Target, the blue light- and temperature-regulated antirepressor YcgF from Vibrio: MIRLLYYSKVSREMTMMDLKGILDVARKNNHQRGITGMLCFDNEYFLQILEGEPTTVSELFLIIGNDERHHDVTIMSVQSVEKRAFGEWNIGYAGSSEALQTQLAALMIDTFDPTVLNNKQAAALLYELSKTQTSL

Starting binder, a nanobody: QVQLVESGGGLVQAGGSLRLSCAASGSISSNVLYGWYRQAPGKQRELVAAIDFDGRPDYADSVKGRFTLSRDNAKNTVYLQMNSLKPEDTAVYYCNVDANDQYWGQGTQVTVSS

The site includes a target helix presenting hydrophobic Met16, Met17 and Leu19 alongside charged Lys20, Asp24 and Arg27. The nanobody meets it with all three CDR loops and the framework residues Tyr37 and Leu47. Its loops also reach the target's Tyr93 to Ala99 stretch and the C-terminal tail around Gln133.

Numbering is sequential along each chain and follows no antibody scheme. All structures and effects on binding here are computational judgments from a predicted interface, not measurements.

## Candidate 1: position 50

Ala50→Tyr in CDR2 is predicted to weaken binding sharply. The alanine rests against target Met16, and with tyrosine the nanobody can no longer be placed reliably. The likely reason is that a space suited to a methyl group cannot take an aromatic ring.

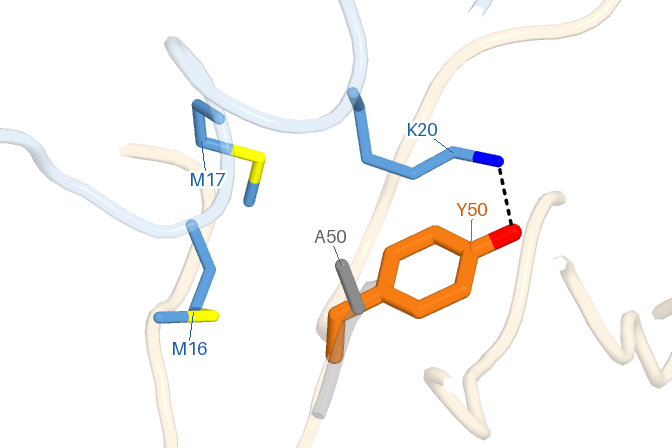
Ala50→Tyr, with the old side chain in gray, the new one in orange, and target Met16, Met17 and Lys20 in blue. Here and below, any dashes link polar atoms that lie close in one sampled model; the text goes by what most predictions agree on, which may be fewer bonds.

## Candidate 2: position 103

Tyr103→Arg in CDR3 gives a predicted loss. The tyrosine only grazes target Thr134, and the arginine variant has no dependable binding arrangement, so the contacts leave the cause open.

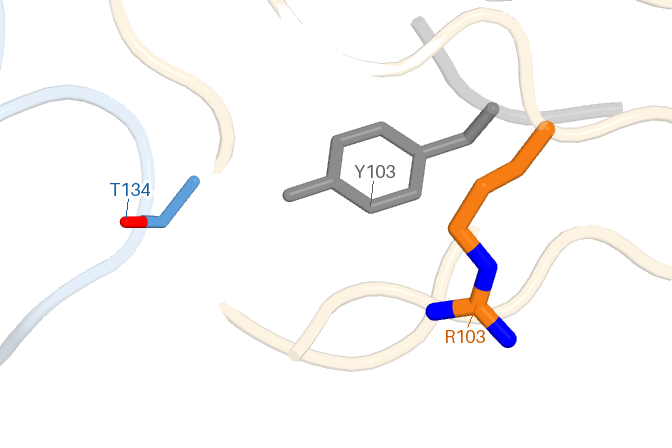
Tyr103→Arg beside target Thr134, with the variant superimposed on the earlier pose.

## Candidate 3: positions 33 and 53

Leu33→Phe + Phe53→Thr leaves predicted affinity about level. In CDR1, Phe33 keeps the leucine's packing against target Leu19 and Tyr93, adds Met16 and loses Lys20. In CDR2, Thr53 gives up the old ring's contact along target Gly95 to Ser97 and merely brushes Ser97. Both mutations may be tolerated, or their effects may cancel. The starting design remains the parent sequence.

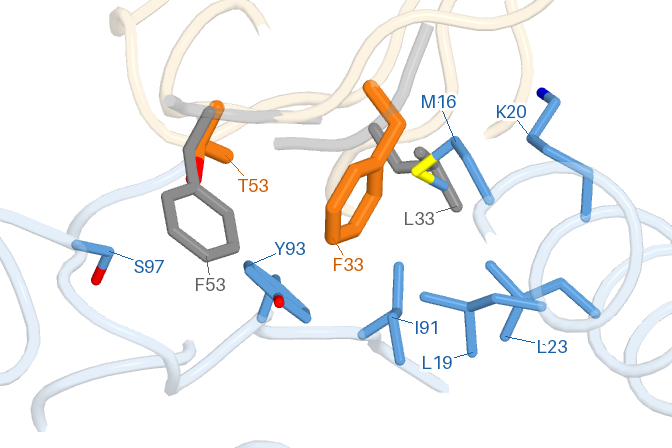
Leu33→Phe + Phe53→Thr, with target Met16, Leu19, Lys20, Tyr93 and Ser97.

## Candidate 4: position 34

Tyr34→Trp in CDR1 outperforms the parent sequence in silico and is carried forward. Either ring makes only marginal contact with target Lys20, so direct interactions do not explain the gain. The larger indole might support the binding loops from within the nanobody.

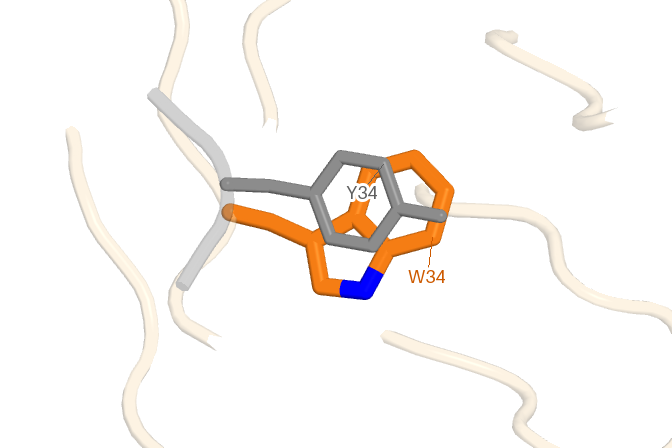
Tyr34→Trp, with no target residue near enough to draw.

## Candidate 5: position 53

With Phe53→Ile, predicted binding is essentially unchanged, and the mutation is not kept. The phenylalanine lies against target Gly95 and Ser96, whereas isoleucine hardly reaches Ser97. This suggests that the ring's packing brings little net benefit.

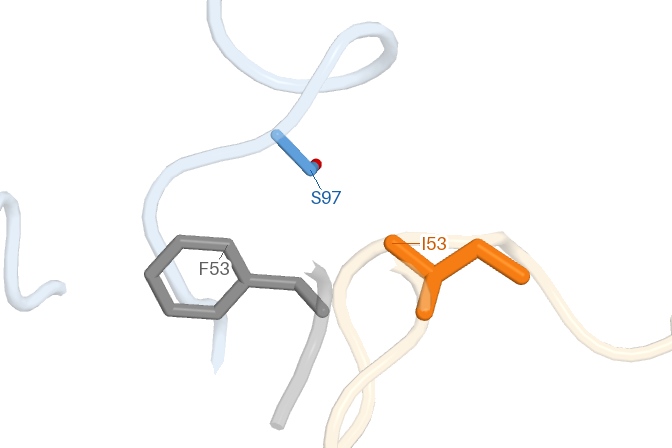
Phe53→Ile near target Ser97, with the old binder superimposed on the new pose.

## Candidate 6: position 35

Gly35→Tyr in CDR1 produces a large predicted loss. The glycine is just within reach of target Lys20, and the tyrosine variant yields no trustworthy complex. A bulky side chain probably crowds the space where the nanobody receives that lysine.

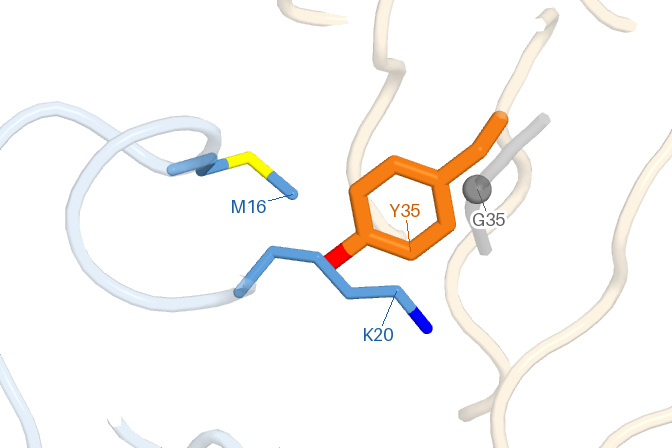
Gly35→Tyr, with target Met16 and Lys20.

## Candidate 7: positions 53 and 54

Phe53→Gly + Asp54→Asn produces a large predicted gain and becomes the parent sequence. Gly53 retains only faint contact with target Ser96 and Ser97, but Asn54 hydrogen-bonds to Ser96, which the aspartate scarcely met. Elsewhere, binder Ser30 gains a hydrogen bond to the backbone of target Ala99.

Removing a ring and a negative charge plausibly lets CDR2 settle against this serine loop, next to the target's acidic Glu98. This candidate alone cannot divide the credit between the mutations.

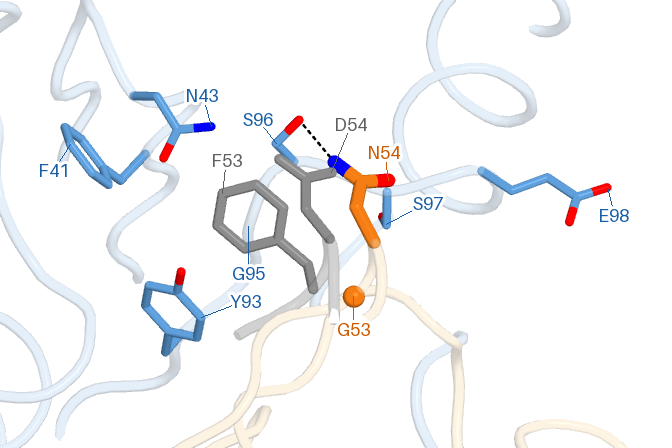
Phe53→Gly + Asp54→Asn, with target Asn43, Tyr93 and Gly95 to Glu98.

## Candidate 8: positions 30 and 97

Predicted affinity decreases steeply with Ser30→Glu + Val97→Asp. Glu30 keeps the bond to the backbone of target Ala99 and adds packing against Ser97 and Glu98, but brings its negative charge close to that of Glu98. Asp97, like the valine, hardly meets the target. CDR1 forms new hydrogen bonds while losing its backbone pairing with target Gly95, Gln133 and Ser135. Charge repulsion, a poorly accommodated aspartate within the nanobody, or both could be responsible.

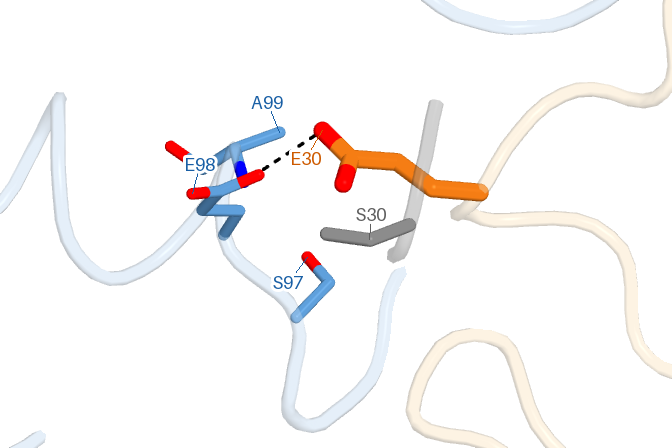
Ser30→Glu, with target Ser97, Glu98 and Ala99.

## Candidate 9: position 101

Asp101→Thr in CDR3 is roughly neutral in silico, so the parent sequence stands. The aspartate's hydrogen bond to target Asn90 gives way to glancing contacts with Arg27 and Trp89. That bond appears dispensable, as polar contacts often are when water can replace them.

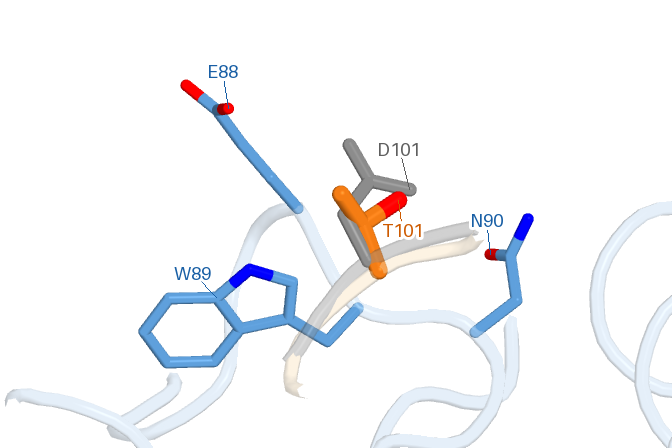
Asp101→Thr, with target Glu88, Trp89 and Asn90.

## Candidate 10: positions 99 and 100

Ala99→Asp + Asn100→Val underperforms badly in silico. In the parent sequence, binder Ala99 pairs its backbone with that of target Tyr93, while Asn100 hydrogen-bonds to target Ser130 and Gln133. These bonds disappear, although Val100 still leans on Gln133, and CDR1 also loses its backbone pairing with the tail. This part of CDR3 may hold the tail in place for CDR1, but either mutation could be the disruptive one.

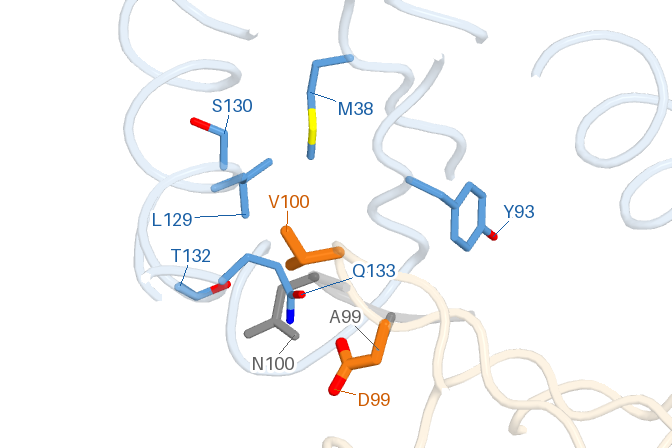
Ala99→Asp + Asn100→Val near target Tyr93, Ser130 and Gln133, with the old binder superimposed on the new pose.

## Candidate 11: position 29

Ser29→Pro in CDR1 makes no appreciable difference to predicted binding and is not adopted. Proline, which has no backbone NH, loses the serine's backbone bond with target Gln133 but packs against Thr132, Gln133 and Leu136. Binder Ser27 also loses its bond to target Ser135, while binder Asn31 and Gly53 gain bonds to target Thr132 and Ser96, respectively. The exchanges seem to balance.

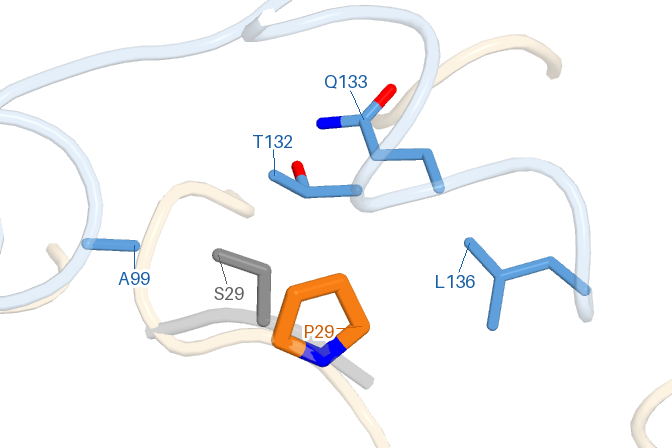
Ser29→Pro, with target Ala99, Thr132, Gln133 and Leu136.

## Candidate 12: position 52

Asp52→Asn is predicted to strengthen binding and joins the parent sequence. Both side chains sit against target Met16, and the differences appear around them in CDR2. Gly53 now pairs its backbone with that of target Ser96, and Arg56 forms a salt bridge with target Glu13. In exchange, Asn54 trades its Ser96 hydrogen bond for packing, and Asp58 loses its bonds to target Thr15 and Met17. A neutral amide is probably easier to bury beside methionine than a carboxylate is.

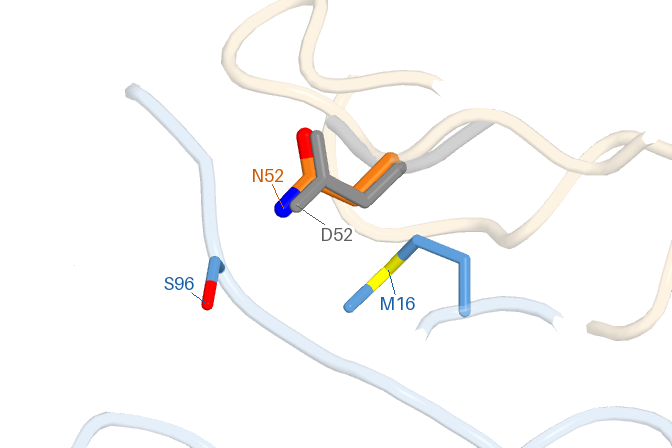
Asp52→Asn, with target Met16 and Ser96.

## Candidate 13: position 33

For Leu33→Asp, the predicted loss is large. Leucine nestles among target Met16, Leu19, Lys20 and Tyr93. Aspartate gains a salt bridge to Lys20 and a hydrogen bond to Tyr93, but abandons Met16 and Leu19. The nanobody shifts, and CDR1 loses backbone bonds to the tail. The new polar contacts apparently cannot repay the cost of putting a charge in this hydrophobic patch, where phenylalanine was tolerated in a double mutant.

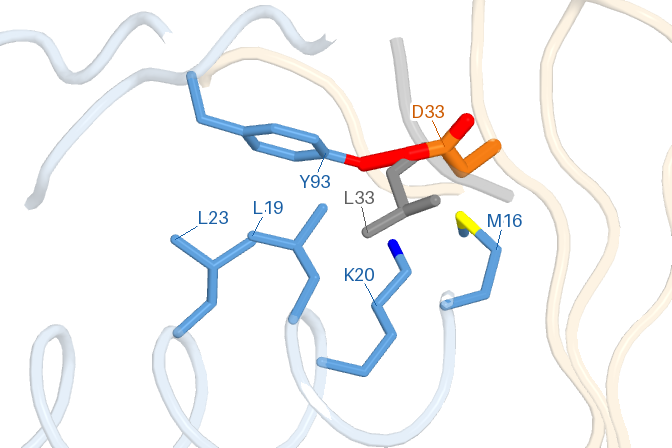
Leu33→Asp, with target Met16, Leu19, Lys20, Leu23 and Tyr93.

## Candidate 14: positions 34 and 53

Trp34→Glu + Gly53→Gln is predicted to weaken binding greatly. Position 34 stays at the fringe of target Lys20, so the new acid gains no salt bridge. Gln53 loses the glycine's backbone bond to target Ser96 and finds no lasting partner, and CDR1's backbone pairing with the tail breaks. Lost aromatic support at 34 and added bulk at 53 are both plausible causes.

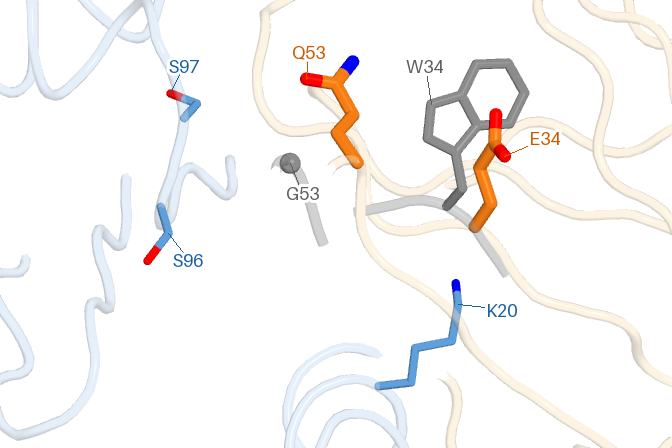
Trp34→Glu + Gly53→Gln, with target Lys20, Ser96 and Ser97.

## Candidate 15: position 53

Gly53→Phe restores the starting residue, and predicted affinity decreases sharply. The backbone bond to target Ser96 is lost, and the ring only skims Glu98. This single mutation shows that glycine matters in the present loop, flanked by Asn52 and Asn54. Since isoleucine and, in a double mutant, threonine did about as well as phenylalanine earlier, the advantage probably lies in glycine's minimal size or backbone freedom.

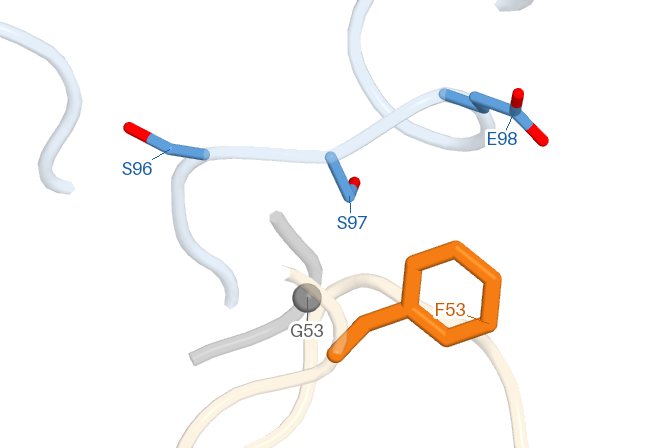
Gly53→Phe, with target Ser96, Ser97 and Glu98.

## Candidate 16: position 58

Asp58→Trp in CDR2 underperforms by a wide margin in silico. The aspartate lies against target Thr15 and Met16 and hydrogen-bonds to the Met16 backbone. Tryptophan contacts Met16 and Met17 without that bond, and binder Tyr37 loses its bond to target Asp24. Exposed backbone NH groups at the start of a helix favor a small acceptor, which may be why aspartate suits this spot despite the nearby methionines.

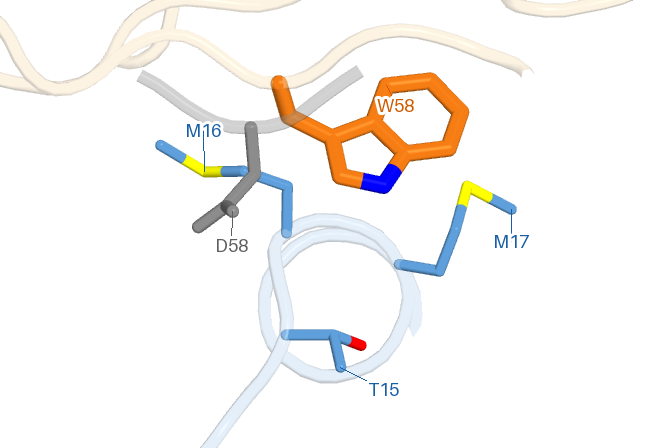
Asp58→Trp, with target Thr15, Met16 and Met17.

## The resulting design

The best design is candidate 12, carrying Tyr34→Trp + Asp52→Asn + Phe53→Gly + Asp54→Asn. It shows a large predicted gain over the start, and its interface is modelled with confidence.

Final sequence: QVQLVESGGGLVQAGGSLRLSCAASGSISSNVLWGWYRQAPGKQRELVAAINGNGRPDYADSVKGRFTLSRDNAKNTVYLQMNSLKPEDTAVYYCNVDANDQYWGQGTQVTVSS

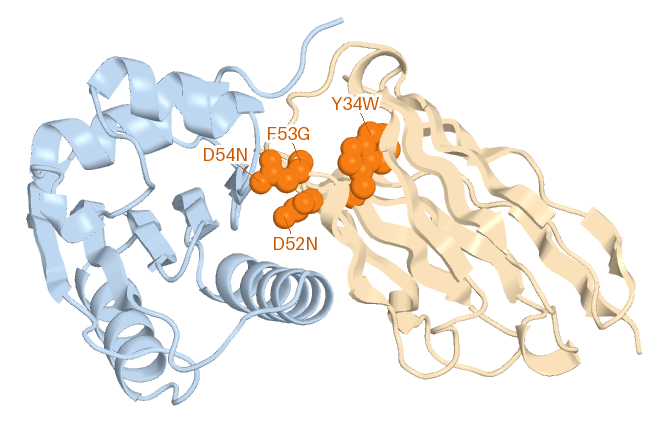
The final complex, with the target in pale blue, the binder in pale orange and the side chains that differ from the start as orange spheres.

## What this target wants

Along the target helix, the predictions favor a hydrophobic residue at binder position 33, facing target Met16, Leu19 and nearby Tyr93. They also favor small residues at binder positions 35 and 50, and aspartate at 58 where the helix begins. Binder Tyr37, Asn96 and Asp98 supply polar partners for the target's Lys20, Asp24 and Arg27 cluster, although they were never varied.

Near target Met16 and Ser96, the preferred CDR2 is compact and uncharged, with Asn52 and Gly53. Asn54 accompanies them, but its own contribution is untested. Tryptophan is favored over tyrosine at 34 despite little direct contact. The target's C-terminal region is held by hydrogen bonds from binder Ser27, Ser29 and Asn100, while binder Ala99 pairs with target Tyr93. There is some latitude at 29 and 101, which accept proline and threonine, respectively.

The predictions argue against large aromatic rings at binder positions 35, 50, 53 and 58, aspartate at 33 and arginine at 103. They also disfavor the combinations Glu30 with Asp97, Asp99 with Val100, and Glu34 with Gln53. On this surface, preserving hydrophobic packing and a close backbone fit is expected to serve better than adding bulk or charge.